# Nanobody replacements against a phage tail assembly protein

The target was a phage tail assembly protein from Hyphomicrobiales.

Target sequence: MSEPVKVKLSTTYKLAGVETDEITIREPKVADLITVESVSNGGGNNAVLTLMIAQLSGATQPEIAQFSISDYKRCSKIVTPFLIEASADGDA

Starting nanobody, numbered sequentially along the chain: QVQLVESGGGLVQAGGSLRLSCAASGYTDSIFFTGWYRQAPGKERELVAGIQNLFDKEYYADSVKGRFTISRDNAKNTVYLQMNSLKPEDTAVYYCAAVTLSGGRYKYWGQGTQVTVSS

In silico complex, binder last:
């Protein structure tokens, strides 16, 4: 059973209606990947990554988009292994 | 769509070095992560080393830490794997993979290049 990862942020943000300096990122399911791919509508890597962080934390994408670059990197470090492992073989 | 061409494989004696190259073409700006995987006969394909494009974060399997170094030349859209202190257990087909987050595709593979380390 995979436990969600708590990430300490550099400052307080309002996430999902709560003032916090911590975000909790759970392991993705296939449905999360499908949802993010559908919503991104051809957006670049940053758009997809912020959407995935939002999907896995319960925050909104606009809320994640307000993160400092350093806080974004902290979250991306947690999410990147999931995205690499969950990637299906490419089919043109 | 991303196309990948590996080169640099071959036969080398234990303790020797090889440098693998992975040249990318197509929608290369979409690449989020480039990695080297290897597969020995009867074993599953495993990630050996990789680099995340947005932040240049490098990833290494424990079995190659300190011996292998990944690097990226953005001007040439090429990722390199410098393999030093090679051991017979490093013998495998090495595959380059590019992971994208947009466009409905997550991972594209090259054709593979054989690395054989003789004792």
């Amino acid at each position: 059973m995979s436990e969600p990862v708590k990430v300490k942020l550099s400052t307080t943000y309002k996430l999902a209606g709560v003032e916090t300096d911590e975000i909790t990122i759970r392991e993705p399911k296939v449905a999360d990947l499908i949802t993010v791919e559908s919503v991104s509508n051809g957006g670049g890597n940053n758009a997809v990554l912020t959407l995935m962080i939002a999907q896995l934390s319960g925050a909104t994408q606009p809320e994640i988009a307000q993160f400092s670059i350093s806080d974004y990197k902290r979250c991306s470090k947690i999410v990147t292994p999931f995205l690499i492992e969950a990637s299906a073989d490419g089919d043109a | 769509q991303v196309q990948l061409v590996e080169s640099g494989g071959g036969l080398v004696q234990a303790g020797g070095s090889l440098r693998l190259s992975c040249a990318a073409s197509g929608y290369t700006d979409s690449i989020f992560f480039t990695g080297w995987y290897r597969q020995a006969p009867g074993k599953e394909r495993e990630l050996v080393a990789g680099i995340q494009n947005l932040f240049d974060k490098e990833y290494y399997a424990d079995s190659v830490k300190g011996r292998f170094t990944i690097s990226r030349d953005n001007a040439k859209n090429t990722v390199y794997l410098q393999m030093n202190s090679l051991k017979p257990e490093d013998t495998a087909v090495y595959y380059c993979a590019a992971v994208t987050l947009s466009g409905g595709r997550y991972k594209y593979w090259g054709q593979g290049t054989q690395v054989t380390v003789s004792s």

All structures and outcomes were computed predictions, and none was measured experimentally.

## Trial 1: Phe33Met

Methionine replaced the binder's CDR1 residue Phe33, which rested against target Ile84. Predicted binding was greatly reduced, and the starting design remained the current lead. The variant could not be placed reliably on the target, suggesting that a flexible chain was a poor substitute for the rigid ring.

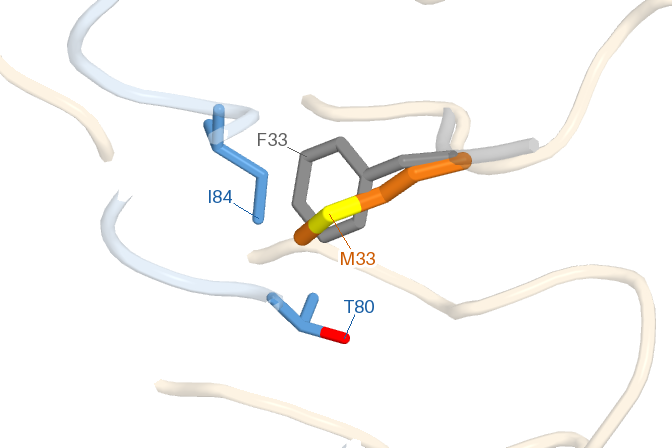
Phe33Met overlaid on the earlier pose near target Thr80 and Ile84, with the old side chain gray, the new one orange and target residues blue. Throughout, dashed lines are the polar contacts of just the one model drawn; some don't hold up in repeat predictions, and the text doesn't count them.

## Trial 2: Phe32His

The neighboring Phe32, which touched target Asn45, Thr80 and Leu83, became histidine. The modelled interface deteriorated sharply, and the replacement was dropped. No dependable pose emerged; the smaller, more polar ring probably suited this partly hydrophobic patch poorly.

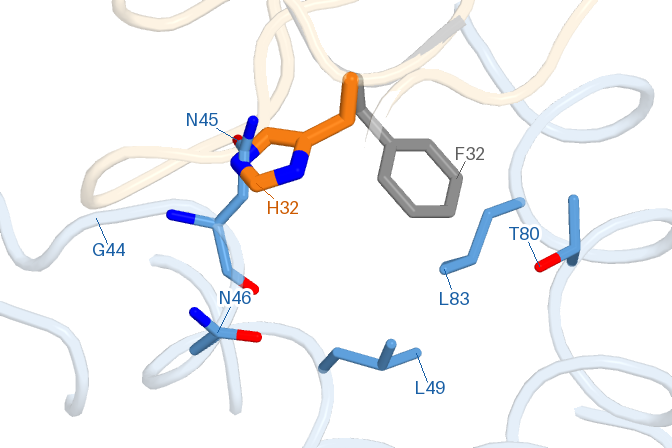
Phe32His overlaid on the earlier pose near target Asn45, Thr80 and Leu83.

## Trial 3: Phe55Leu

In CDR2, leucine replaced Phe55, which lay against target Tyr72, Lys73 and Ser76. Predicted affinity decreased, so phenylalanine stayed. The new contacts were uncertain, but leucine may have covered less of this helical surface than the ring had.

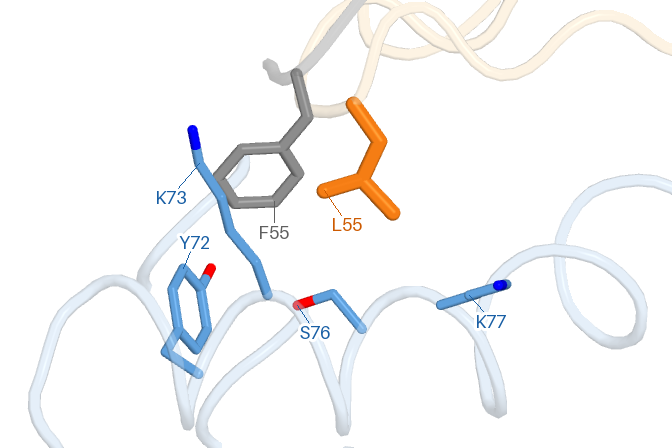
Phe55Leu beside target Tyr72, Lys73, Ser76 and Lys77.

## Trial 4: Tyr106Lys

Tyr106 in CDR3, which only grazed target Ser87 and Ala88, was changed to lysine. Predicted binding was improved, and the variant became the current lead. Lys106 rested against target Gly90. Its positive charge may have complemented the target's acidic tail, which includes Asp89 and Asp91, although no salt bridge appeared.

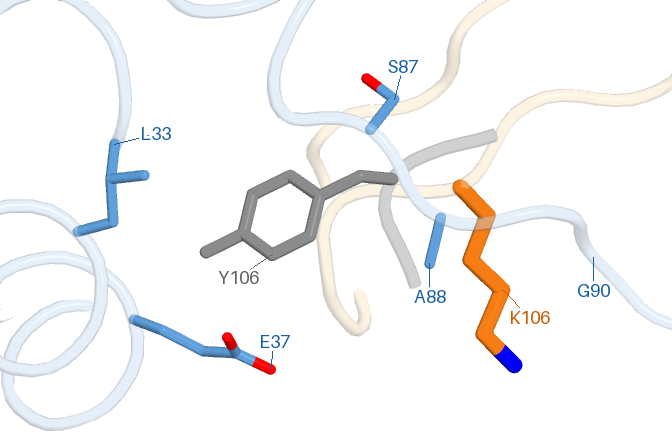
Tyr106Lys with target Ser87, Ala88 and Gly90.

## Trial 5: Phe32Pro

Proline took the place of binder Phe32, the ring against target Asn45, Thr80 and Leu83. Predicted affinity decreased steeply, and the current lead stood. The variant had no trustworthy pose. Proline removed the aromatic surface and may also have distorted CDR1.

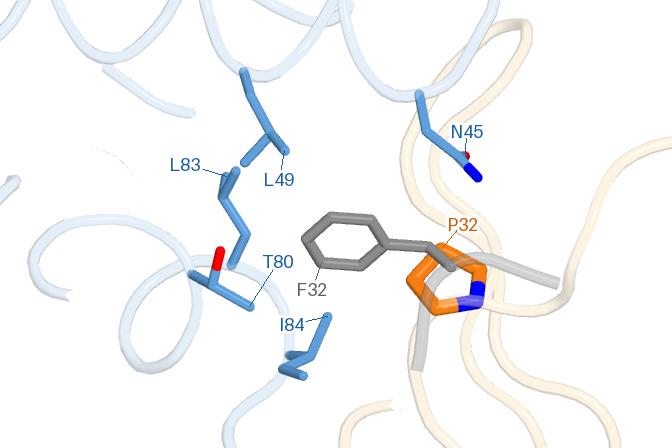
Phe32Pro near target Asn45, Thr80 and Leu83.

## Trial 6: Tyr59Ser

Tyr59 in CDR2, in contact with target Thr80 and Pro81, was shortened to serine. The modelled interface deteriorated severely, so tyrosine was retained. No reliable arrangement was found. Serine kept a hydroxyl group but presumably lacked the reach and flat surface to meet those residues.

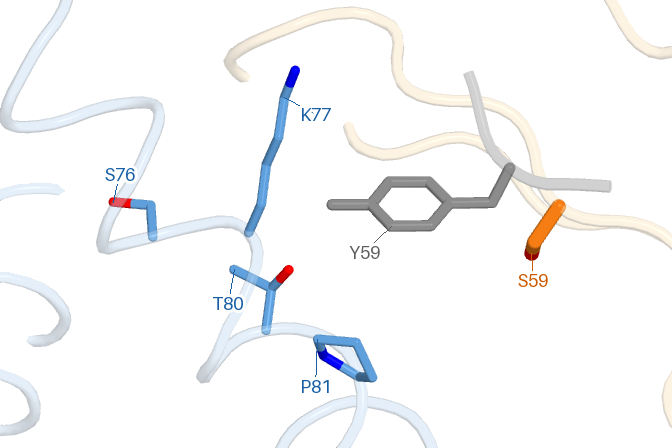
Tyr59Ser beside target Lys77, Thr80 and Pro81.

## Trial 7: Arg105Ile

Isoleucine replaced Arg105 in CDR3. On the target, the arginine had formed a salt bridge with Glu37, touched Leu33, Leu83, Ala86 and Ser87, and shared a backbone hydrogen bond with Ala88. Predicted affinity increased greatly, and the replacement joined Tyr106Lys in the current lead.

Ile105 kept the Ala88 bond, lay against target Glu37, Leu83 and Ser87, and hydrogen-bonded to Glu37 through its own backbone. Binder Lys107 lost its bond to the backbone of target Ile84. A compact hydrophobic side chain probably fitted here well enough to outweigh the lost salt bridge, and its beta branching may have steadied an extended backbone.

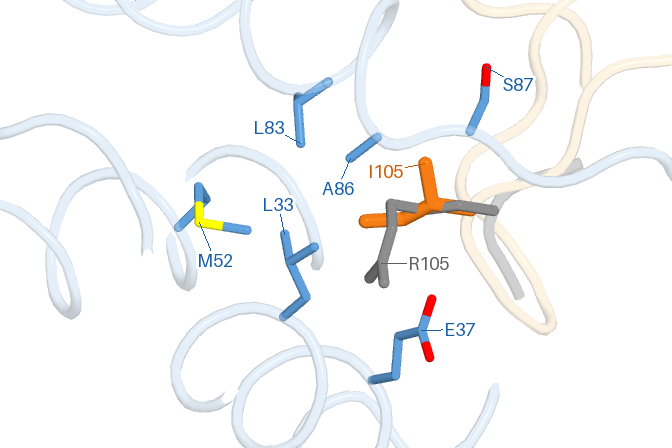
Arg105Ile among target Leu33, Glu37, Leu83 and Ser87.

## Trial 8: Lys107Pro

Binder Lys107 touched and hydrogen-bonded to target Ser87, while its backbone paired with those of Ala88 and Gly90. With proline there, predicted binding was reduced, and lysine was kept.

Pro107 contacted target Ser87 and Asp91, but those hydrogen bonds were gone. Elsewhere, binder Phe32, Leu54 and Ile105 lost some packing, while Ile31 and Ser102 gained contacts around target Asn45. Proline has no backbone NH to donate, which likely helped break the pairing with the tail.

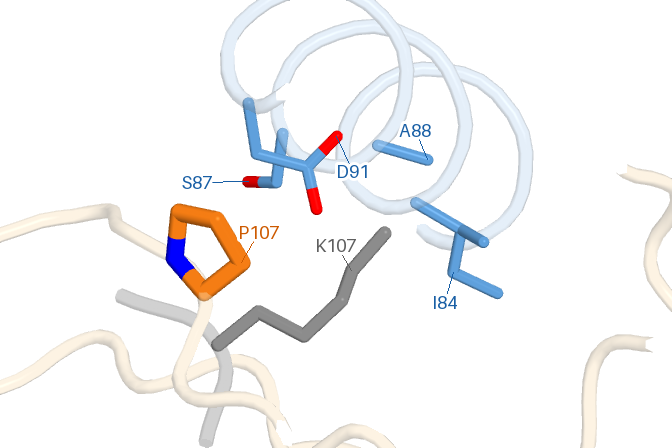
Lys107Pro near target Ser87, Ala88 and Asp91.

## Trial 9: Leu101Tyr

Tyrosine replaced CDR3 residue Leu101, which sat among target Asn45, Val48 and Leu83 and bonded to Asn45 through its backbone. A large decrease in predicted affinity followed, and the variant was discarded. Its placement was uncertain, but the longer, hydroxyl-tipped ring may have overfilled the space.

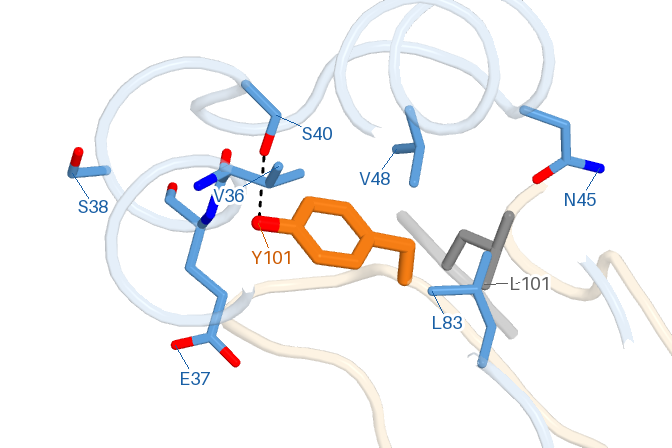
Leu101Tyr with target Glu37, Asn45, Val48 and Leu83.

## Trial 10: Phe33Glu

Binder Phe33, the partner of target Ile84, became glutamate. Predicted binding was sharply reduced, leaving the current lead in place. No credible pose was obtained, plausibly because a charged carboxylate is costly to bury against a hydrocarbon side chain.

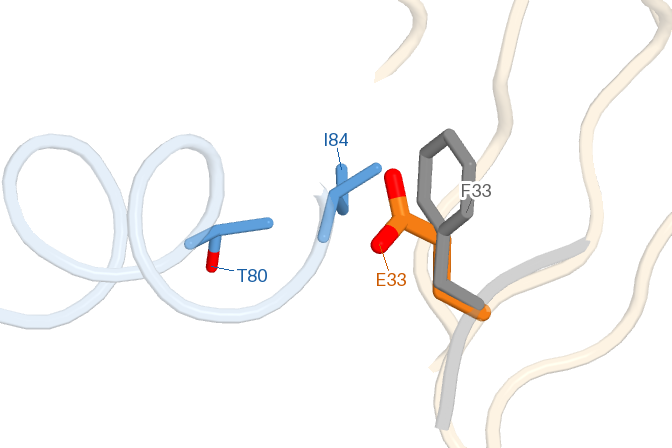
Phe33Glu overlaid on the earlier pose near target Thr80 and Ile84.

## Trial 11: Thr100Tyr

Thr100 in CDR3, which made no consistent target contact, was changed to tyrosine. Predicted binding was essentially unchanged, and the replacement was not adopted. Tyr100 found no steady partner either, which probably explained the tolerance. Binder Ser102 lost its bond to target Gly43, and Ile105 its contacts with target Glu37, without evident cost.

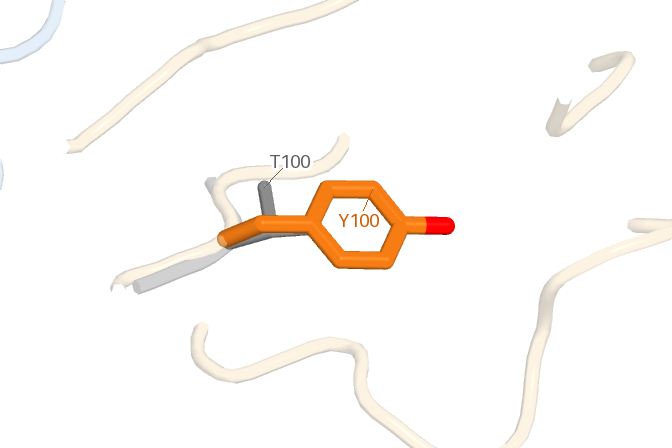
Thr100Tyr, with no target residue close enough to draw.

## Trial 12: Phe33Leu

Leucine was substituted for binder Phe33 opposite target Ile84. The modelled interface deteriorated, and phenylalanine stayed. The leucine still touched Ile84, and binder Gln52 gained a hydrogen bond to target Ser76, while Ile105 stopped packing against target Glu37. The penalty was milder than with methionine or glutamate, suggesting that a branched hydrophobic group partly reproduced the ring's fit.

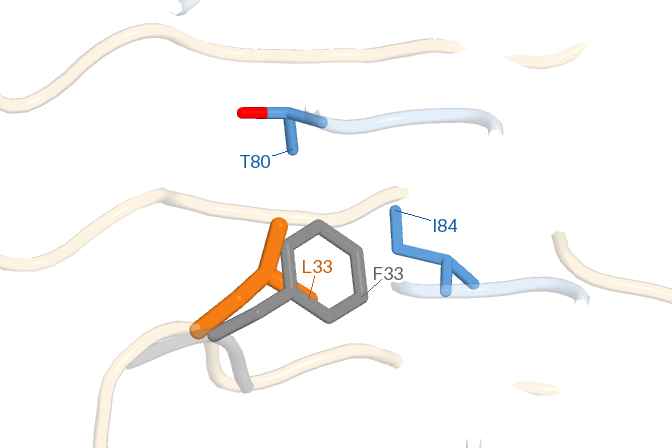
Phe33Leu beside target Thr80 and Ile84.

## Trial 13: Gly103Gln

Glutamine replaced CDR3 residue Gly103, which brushed target Gly42 and Gly43. This left predicted binding about the same, and glycine was retained. Gln103 made no lasting contact and may have faced solvent. Binder Ile31 and Leu54 gained contacts with target Asn45, perhaps offsetting hydrogen bonds lost by Leu101 and Ser102 in CDR3.

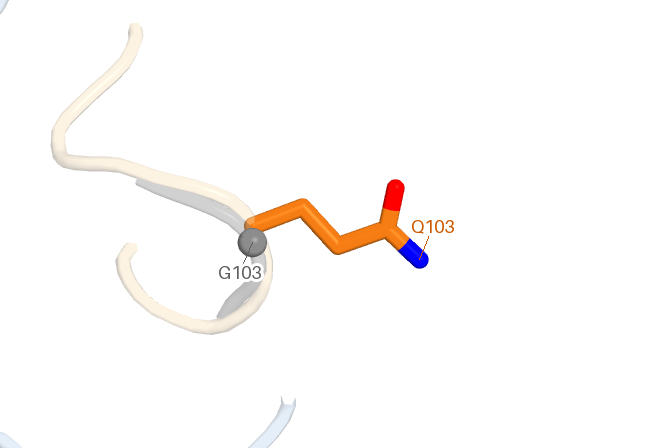
Gly103Gln, with no target residue within drawing distance.

## Trial 14: Ser102Gly

Binder Ser102, hydrogen-bonded to the backbone of target Gly43, became glycine. Predicted affinity held roughly level, and the current lead stood. Gly102 only skimmed target Gly43, Asn45 and Val48, while binder Lys107 regained its bond to the backbone of target Ile84. The serine's bond apparently contributed little, or its loss was compensated.

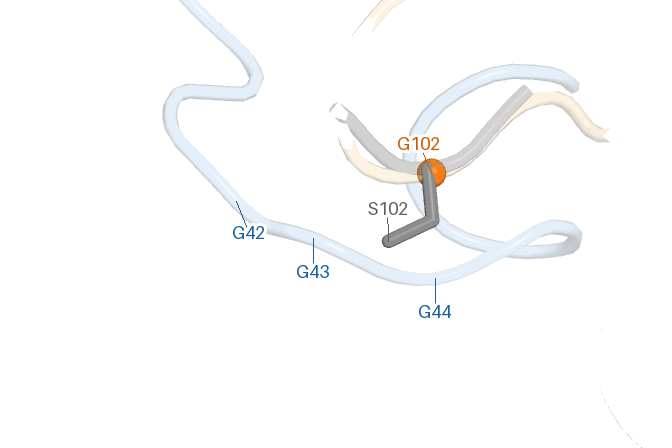
Ser102Gly beside target Gly42, Gly43 and Gly44.

## Trial 15: Lys57Leu

Lys57 in CDR2, which lay against the likewise positive target Lys77, was changed to leucine. The modelled interface improved, and the replacement was carried forward. Leu57 touched target Lys73 and Lys77. Binder Phe55 also reached target Ile69, and Tyr59 gained a hydrogen bond to the backbone of target Lys77. Leucine likely relieved charge repulsion while packing along the hydrocarbon stems of the target's lysines.

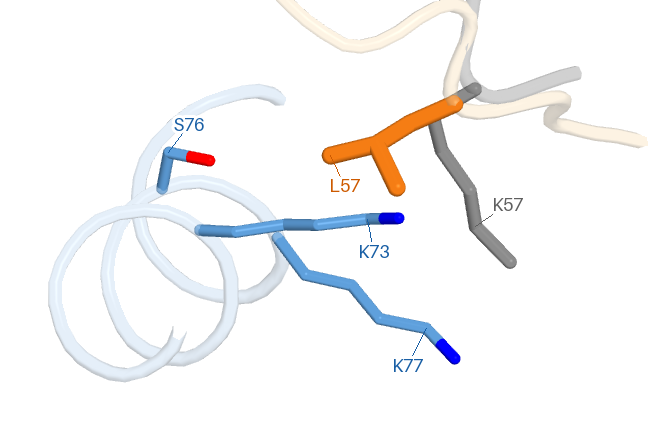
Lys57Leu near target Lys73, Ser76 and Lys77.

## Trial 16: Phe32Leu

Leucine replaced binder Phe32, which still spanned target Asn45, Thr80 and Leu83. Predicted affinity decreased, and the replacement was set aside. Leu32 touched only Asn45, whose hydrogen bond to the backbone of binder Leu101 gave way to one with Ile31. Leucine cost less than histidine or proline had, so hydrophobic bulk seemed helpful, but reaching Thr80 and Leu83 apparently took the phenyl ring.

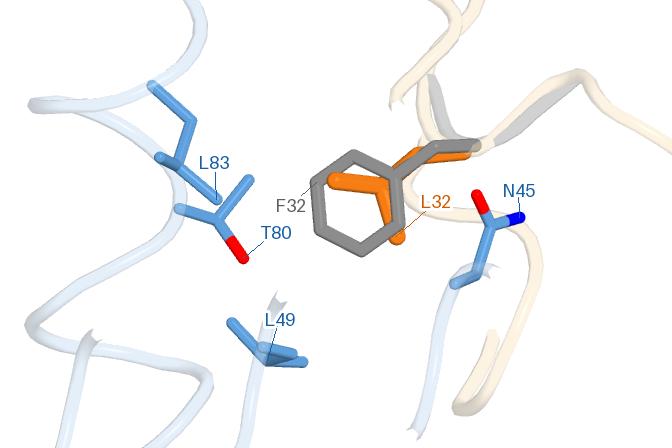
Phe32Leu with target Asn45, Leu49, Thr80 and Leu83.

## Trial 17: Lys107Arg

Arginine took the place of binder Lys107, which bonded to target Ser87 and paired with the backbones of Ala88 and Gly90. Predicted binding was effectively unchanged, so lysine remained. Arg107 kept the pairing and traded the Ser87 contacts for a salt bridge with target Asp89. Together with the proline result, this suggested that the backbone bonds mattered more than the choice of basic side chain.

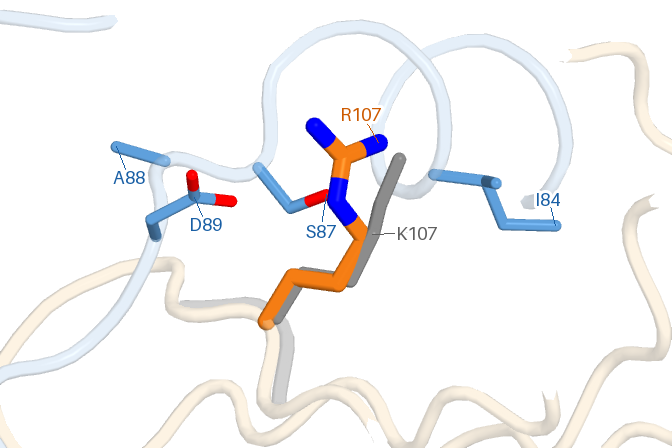
Lys107Arg beside target Ser87, Ala88 and Asp89.

## Tyr106Lys + Arg105Ile + Lys57Leu

The best design combined these three replacements. Its predicted binding was greatly improved over the start, and its interface was modelled with confidence.

Final sequence: QVQLVESGGGLVQAGGSLRLSCAASGYTDSIFFTGWYRQAPGKERELVAGIQNLFDLEYYADSVKGRFTISRDNAKNTVYLQMNSLKPEDTAVYYCAAVTLSGGIKKYWGQGTQVTVSS

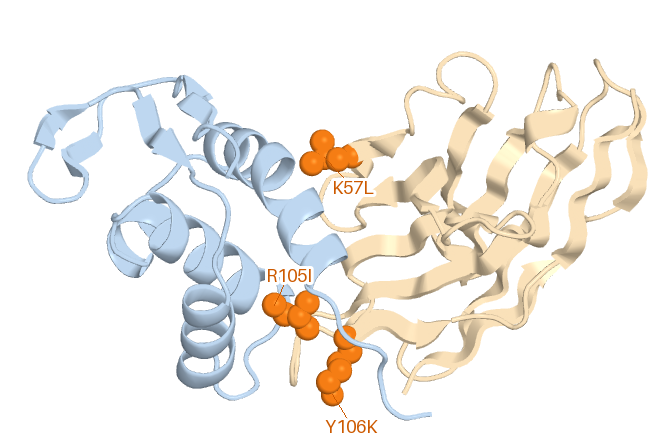
The final complex, with the target pale blue, the binder pale orange and the side chains from Tyr106Lys + Arg105Ile + Lys57Leu as orange spheres.

## What the predictions favored

Against the target's helices, the predictions favored aromatic binder residues: Phe32 on Asn45, Thr80 and Leu83; Phe33 on Ile84; Phe55 on the stretch from Ile69 to Ser76; and Tyr59 on Thr80 and Pro81. Every replacement tried at these positions reduced predicted binding. Branched aliphatic side chains were preferred at binder positions 101 and 105, both beside target Leu83, and at 57, against target Lys73 and Lys77.

Along the target's acidic tail, the models favored lysine at binder position 106 and either lysine or arginine at 107, with its backbone paired to target Ala88 and Gly90. Binder positions 100, 102 and 103 each tolerated the one replacement tried, without gain. The predictions argued against shrinking the aromatic residues or making them polar, enlarging Leu101 to tyrosine, putting proline at 32 or 107, and leaving a positive charge at 57 beside target Lys77.